# Nanobody substitutions against an ERCC4 domain-containing protein

The target is an ERCC4 domain-containing protein from Collinsella.

Target sequence: MTRIQIDTRQQVGKHANIDSWFDSHGIEYFYQKLDFGDYAEVDNGGNIVVDSKQDMQEVAGNVGHDHARFVRECDRAAEAGYRLYILVEEHPEYADRDLLATWVSGVCRRCRKCDPLESKCVARRFKPLNGPTLRKIIDRIEYDHGARFLFCDKRDTARVICNLLGVKYEE

Starting nanobody, numbered sequentially along its chain: QLQLVESGGGLVQAGGSMRLSCAASGSIPTIFGGWHRQAPGKQRELVAAIRDDIIYYDDSVKGRFTISRDNTKNTVYLQMNSLKVEDTAVYYCARVTSGGGLKYYWGQGTQVTVSS

Computed backbone of the complex, before any changes:
């Protein structure tokens, strides 16, 4: 028997499609608070946990504004002997650092007063995080704090979670 | 299917200019155009990219290289000014399509040699 534990702090509605996919593919799951991450396999001594992010904008907020909190969670997982995957529900092409280099934050897309991929901002004291900087920060977090960033299409999130956790599913 | 025709390249003196072109044949639009380069014994590196209205340049070429595109010809260009010997490499065009899933297409490579 292989069950998925889902952290109770997951927002209602954000994972309705995931729950639906689990139901239709024979996955047993239950909601119970996790010390870190959003999804874990609990029956077979697994040491993997998955934390999902809805898009690259959420990642930018977590690794920029909320950096200390984010890396503390990564460190807690590593100290407990877990491999933490940060699964971003954005186009899988962003796993390619070359394509990620062209990502532009919503703030810069709306502003358009300067080149959004330049390091300095003409309108703000501090430039919003954009792809060139963000990819470097992601690489640094993977190296210093042991997390791994993965990217998928939103329609594939549940399947990727199962694959990462080693949970078999019905076709 | 997408086929890429690269043109331009060759020998140029340091301080000179050169323009590379990457025309894509076929009806499938691309969402990304990029130029990579590989010097002997080094890894392939992204030099410049254009995605929608977003343009990226590697720090080593910023201010000297300009990427642009002509959607009516489905062509991406790399204008290289103030060339340095360090720019000597094989330059590869990369194009990415969005239709039917993400697919990368690579040119065969174009030698650019900058002499001192």
């Amino acid at each position: 028997m292989t069950r998925i534990q889902i952290d109770t702090r997951q927002q209602v509605g954000k994972h309705a499609n995931i729950d639906s996919w689990f139901d239709s593919h024979g996955i047993e799951y239950f909601y119970q608070k996790l010390d870190f991450g959003d999804y874990a396999e609990v029956d077979n001594g697994g040491n993997i946990v998955v934390d999902s992010k809805q898009d690259m904008q959420e990642v930018a907020g977590n690794v920029g504004h909320d950096h200390a909190r984010f890396v503390r969670e990564c460190d807690r997982a590593a100290e407990a002997g877990y491999r933490l995957y940060i699964l971003v529900e954005e186009h899988p092409e962003y796993a390619d650092r070359d394509l990620l280099a062209t990502w532009v934050s919503g703030v810069c897309r709306r502003c358009r007063k300067c080149d959004p991929l330049e390091s300095k901002c003409v309108a703000r004291r501090f430039k919003p995080l954009n792809g060139p900087t963000l990819r470097k920060i992601i690489d640094r977090i993977e190296y210093d704090h042991g997390a791994r960033f993965l990217f998928c299409d939103k329609r594939d999130t549940a399947r990727v979670i199962c694959n990462l956790l080693g949970v078999k599913y019905e076709e | 299917q997408l086929q890429l025709v690269e043109s331009g390249g060759g020998l140029v003196q340091a301080g000179g200019s050169m323009r590379l072109s990457c025309a894509a044949s076929g009806s499938i639009p691309t969402i990304f155009g990029g130029w990579h380069r590989q010097a002997p014994g080094k890894q392939r590196e992204l030099v410049a990219a254009i995605r929608d209205d977003i343009i990226y340049y590697d720090d080593s070429v910023k201010g000297r290289f300009t990427i642009s595109r002509d959607n009516t010809k489905n062509t991406v260009y790399l204008q290289m000014n103030s060339l340095k010997v360090e720019d000597t490499a094989v330059y590869y065009c990369a194009r990415v399509t969005s239709g039917g899933g993400l697919k990368y297409y690579w040119g065969q490579g174009t030698q650019v040699t900058v002499s001192s």

All structures and binding effects here are computed rather than measured, and they may be mistaken.

## The CDR3 and CDR2 loops

What does tyrosine in place of the binder's Lys103 do?

Prediction: The substitution is harmless but brings no gain, so the start remains the running best. Neither side chain makes lasting contact with the target from this CDR3 position.

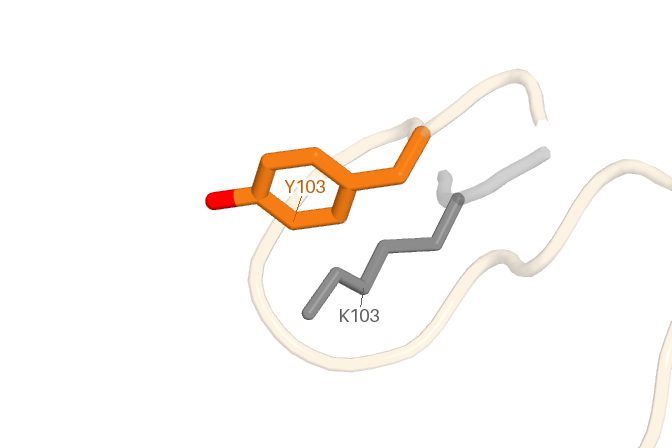
Tyrosine (orange) in place of Lys103 (gray), with no target residue, blue in other close-ups, near enough to draw. Throughout, dashed lines are the polar contacts of just the one model drawn; the text counts only contacts that most of the models share.

How does aspartate in place of Tyr56, in CDR2, fare?

Prediction: It is very harmful. The tyrosine lies against target Ala101, Leu117 and Pro132 and hydrogen-bonds to target Arg135. With aspartate, the binder cannot be placed reliably; a short, charged group probably suits this largely nonpolar patch poorly.

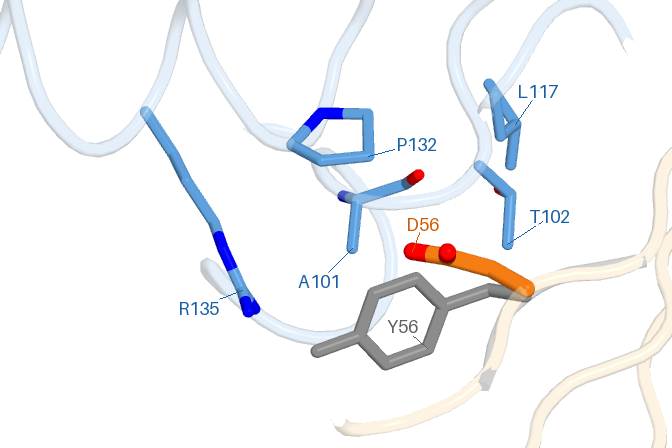
Aspartate in place of Tyr56, overlaid on the earlier pose beside target Ala101, Leu117, Pro132 and Arg135.

What follows from valine in place of Leu102, in CDR3?

Prediction: This is helpful, and the candidate becomes the running best. Leucine touches target Glu93, whereas valine also meets target Pro92, suggesting that its compact shape fits this loop better.

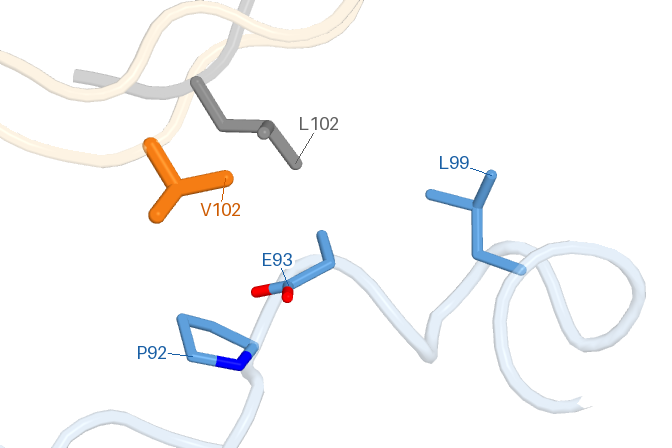
Valine in place of Leu102, near target Pro92, Glu93 and Leu99.

What if a candidate combines leucine in place of Arg51, proline in place of Val102 and arginine in place of Tyr104?

Prediction: Together they are very harmful. In the running best, Arg51 forms a salt bridge with target Glu93, Val102 rests on the same loop, and Tyr104 hydrogen-bonds to target Asp96. The candidate has no dependable binding arrangement, and the blame cannot be assigned to one substitution.

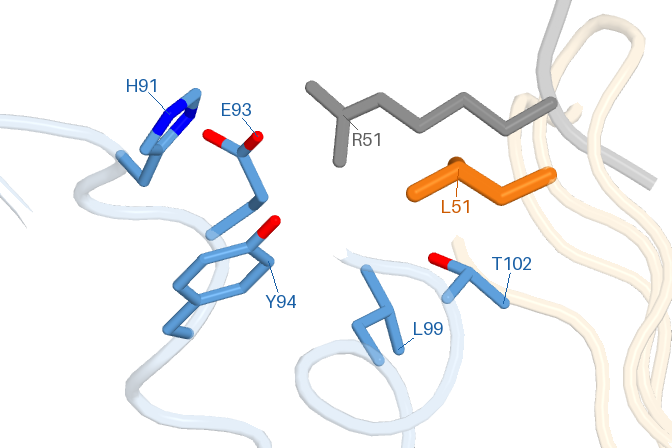
Leucine in place of Arg51, near target Glu93, Tyr94 and Thr102.

What is the effect of aspartate in place of Ala49, in CDR2?

Prediction: It does great harm. Alanine only grazes target Thr102, and a charge may be hard to accommodate there. The binder docks differently, with Asp49 forming salt bridges to target Arg83 and Arg148, away from the original site.

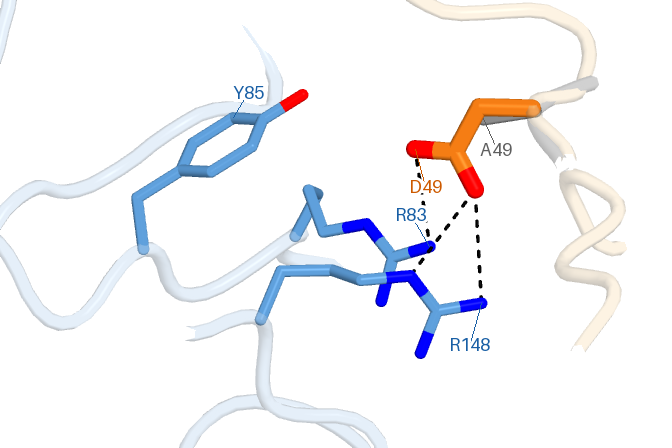
Aspartate in place of Ala49, with the old binder overlaid on the new pose near target Arg83, Tyr85 and Arg148.

How does isoleucine in place of Asp53, also in CDR2, compare?

Prediction: The substitution is harmful. Aspartate pairs with the positive charge of target Arg112, while the nonpolar isoleucine finds no steady partner. CDR3 contacts also shift: Val102 trades target Pro92 for Leu99, which the binder's Tyr104 stops touching.

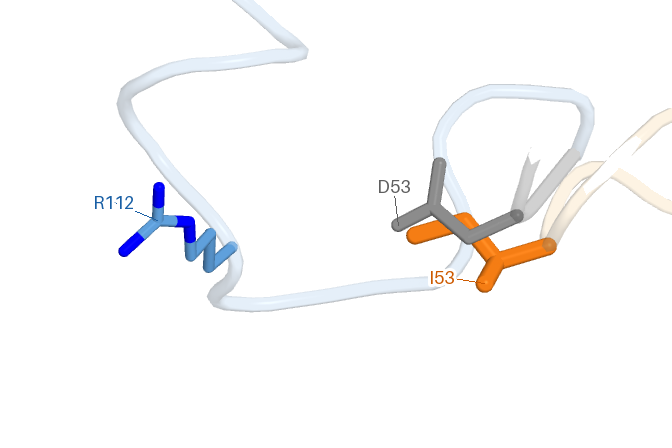
Isoleucine in place of Asp53, near target Arg112.

## CDR1 and the neighbouring loops

What happens with glutamine in place of Phe32, in CDR1?

Prediction: It is very helpful and carries forward into the running best. Phenylalanine touches only target Leu99. Glutamine keeps that contact and adds hydrogen bonds to the target's Asp98 backbone and Thr102, which plausibly explain the gain. Val102 and Tyr104 shift just as in the previous candidate, so that rearrangement is unlikely to decide either outcome.

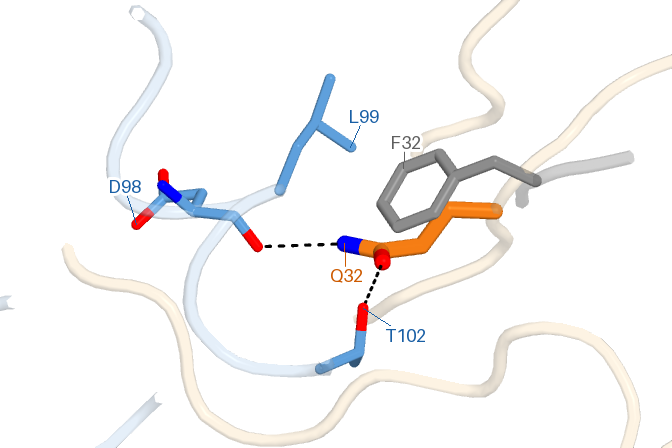
Glutamine in place of Phe32, near target Asp98, Leu99 and Thr102.

What does leucine in place of Tyr56 do?

Prediction: The effect is very harmful, and no reliable placement emerges. Leucine is hydrophobic, but lacks both the ring that lies against target Ala101, Pro132 and Arg135 and a hydroxyl to bond with that arginine.

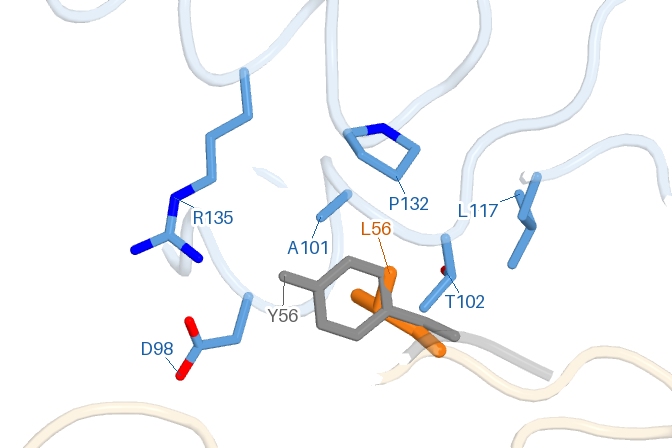
Leucine in place of Tyr56, near target Ala101, Pro132 and Arg135.

How does arginine in place of Ser98, in CDR3, fare?

Prediction: It is harmless, leaving the running best unchanged. Serine has no stable contact, while arginine reaches target Glu93 to form a salt bridge. The cost of ordering and desolvating a long, charged side chain may offset the attraction.

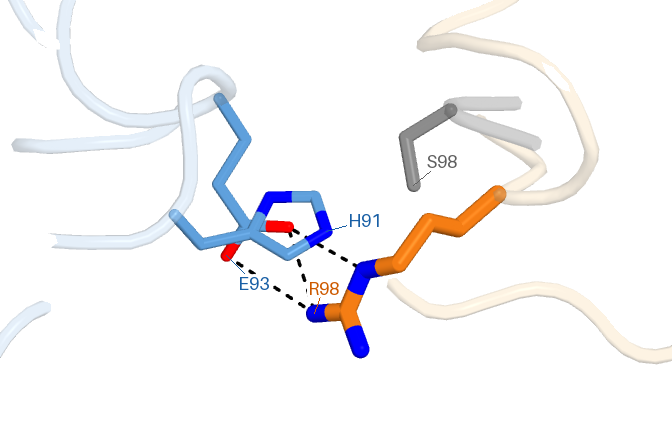
Arginine in place of Ser98, near target His91 and Glu93.

What follows from isoleucine in place of Tyr104, in CDR3?

Prediction: This one is harmful. Isoleucine touches target Glu93 and Leu99 but cannot keep tyrosine's hydrogen bond to target Asp96. The damage seems to spread, as the binder's Gln32 and Tyr56 lose their hydrogen bonds to target Asp98 and Arg135, respectively.

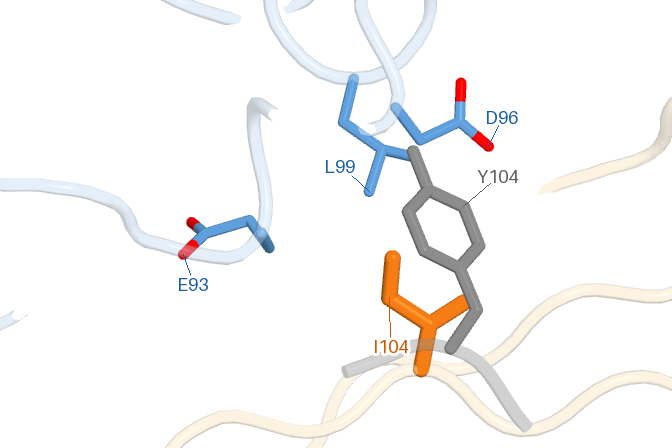
Isoleucine in place of Tyr104, with the old binder overlaid on the new pose near target Glu93, Asp96 and Leu99.

What is the effect of valine in place of Tyr56?

Prediction: Valine is very harmful here, leaving the binder's position uncertain. It is probably too short to cover target Ala101 and Pro132, and its side chain cannot hydrogen-bond to target Arg135.

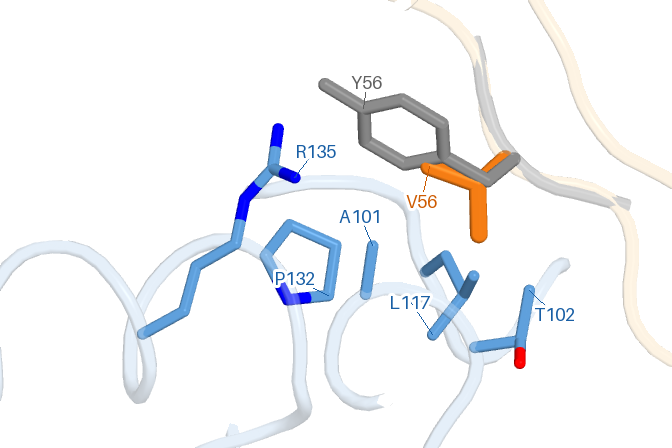
Valine in place of Tyr56, overlaid on the earlier pose beside target Ala101, Pro132 and Arg135.

And isoleucine in place of Tyr56?

Prediction: It too is very harmful, with no trustworthy docking. An extra carbon over valine apparently cannot replace tyrosine's flat ring and its bond to target Arg135.

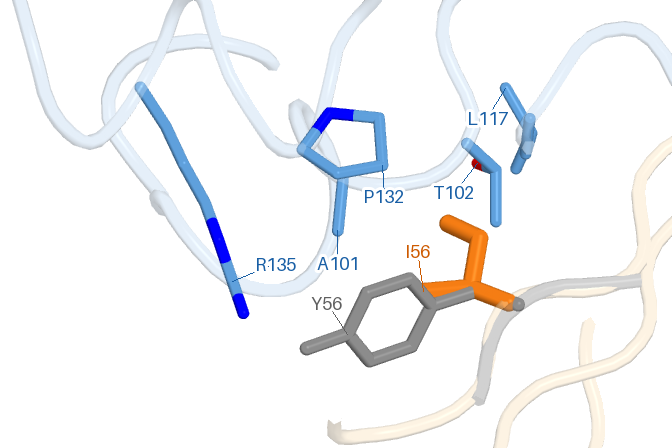
Isoleucine in place of Tyr56, overlaid on the earlier pose beside target Ala101, Pro132 and Arg135.

## Around the target helix bearing Asp98 and Thr102

What if a candidate combines phenylalanine in place of Gln32, valine in place of Gly33 and arginine in place of Ser98?

Prediction: The combination is helpful, and all three join the running best. Phe32 gives up glutamine's hydrogen bonds but lies across target Asp98, Leu99 and Thr102, more broadly than at the start. Val33, like glycine, has no steady target contact. Arg98 forms a salt bridge with target Glu93, while the binder's Arg51 switches to that residue's backbone and touches target Tyr94.

Earlier, phenylalanine trails glutamine and Arg98 alone changes little, so context seems to matter. Valine might reshape CDR1, but no candidate isolates it, and the credit belongs to the set.

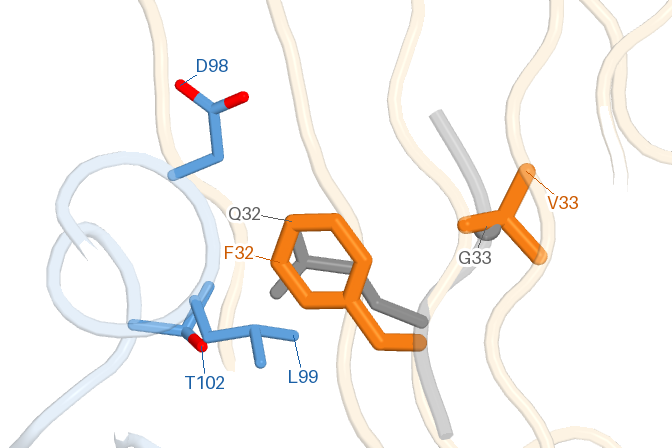
Phenylalanine in place of Gln32 and valine in place of Gly33, near target Asp98, Leu99 and Thr102.

What happens in CDR2 with tyrosine in place of Ala49, methionine in place of Ile55 and histidine in place of Tyr56?

Prediction: As a group they are very harmful. Tyr49 reaches target Thr102 and Leu117, Met55 has no steady partner, and His56 touches target Leu117 without tyrosine's contacts. The binder shifts, and its Phe32, His36 and Leu46 all lose hold of target Asp98. Losing Tyr56 is a likely contributor, though the effects cannot be separated.

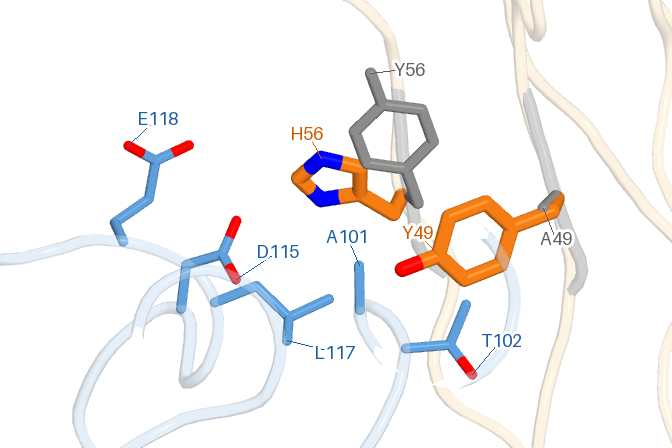
Histidine in place of Tyr56 and tyrosine in place of Ala49, with the old binder overlaid on the new pose near target Ala101, Thr102 and Leu117.

How does leucine in place of Phe32 compare?

Prediction: The substitution is very harmful. Leucine keeps target Leu99 but loses Asp98 and Thr102, suggesting that it has neither phenylalanine's breadth nor glutamine's hydrogen bonding with which to span the helix.

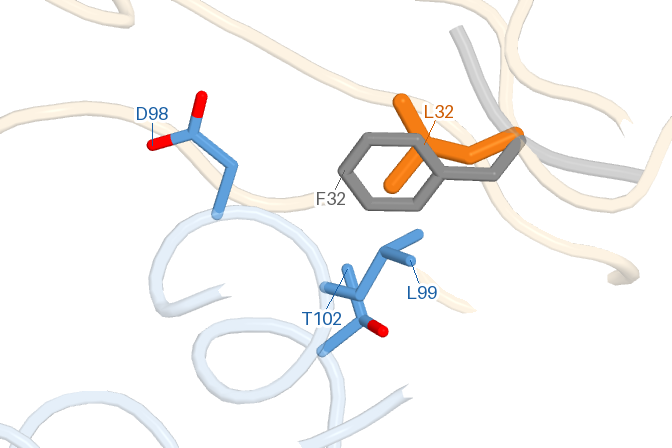
Leucine in place of Phe32, near target Asp98, Leu99 and Thr102.

What does arginine in place of Tyr104 do?

Prediction: It does great harm, although arginine forms salt bridges with target Asp96 and Asp98. Tyrosine hydrogen-bonds to target Asp96 while resting against it and Leu99. The contacts alone do not explain so large a loss, but the ring's fit may matter more than charge pairing.

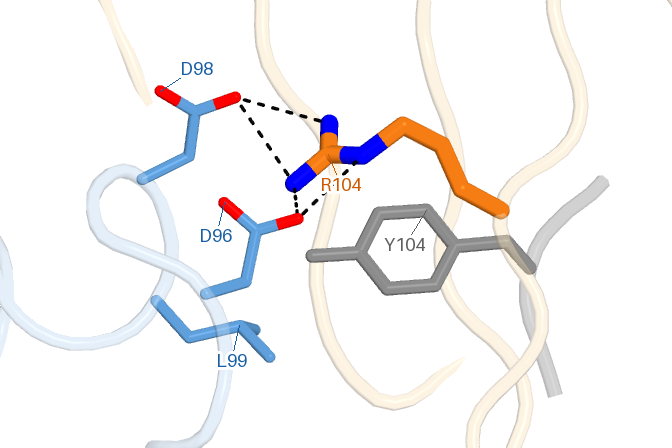
Arginine in place of Tyr104, near target Asp96, Asp98 and Leu99.

## The whole interface

The best candidate overall differs from the start by Val33, Arg98 and Val102. It is predicted to bind far better, with a confidently modelled interface.

Its sequence: QLQLVESGGGLVQAGGSMRLSCAASGSIPTIFVGWHRQAPGKQRELVAAIRDDIIYYDDSVKGRFTISRDNTKNTVYLQMNSLKVEDTAVYYCARVTRGGGVKYYWGQGTQVTVSS

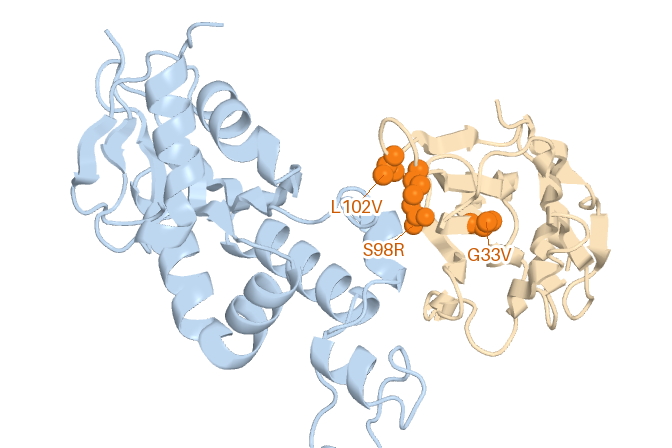
The final complex, with the target pale blue, the binder pale orange and side chains that differ from the start as orange spheres.

The predictions favor tyrosine at binder position 56, against target Ala101, Pro132 and Arg135, and at position 104, against target Asp96 and Leu99. Each combines a ring with a hydrogen bond, and every replacement tried is harmful. Position 32 does best when it spans target Asp98, Leu99 and Thr102, as glutamine does, or as phenylalanine does alongside Val33 and Arg98.

Around these, the favored binder meets the target's Glu93 loop with a compact Val102 and with Arg51 and Arg98. Its Ile54 covers nonpolar target Val104, Pro116 and Leu117, and its framework His36 and Leu46 hold target Asp98, though those binder positions are never varied. Aspartate is preferred to isoleucine at 53, even though its salt bridge is absent from the final model.

The predictions disfavor aliphatic replacements for either tyrosine, leucine at 32, aspartate at 49 or 56, and arginine at 104. They give no reason to trade a well-fitted ring for a new salt bridge.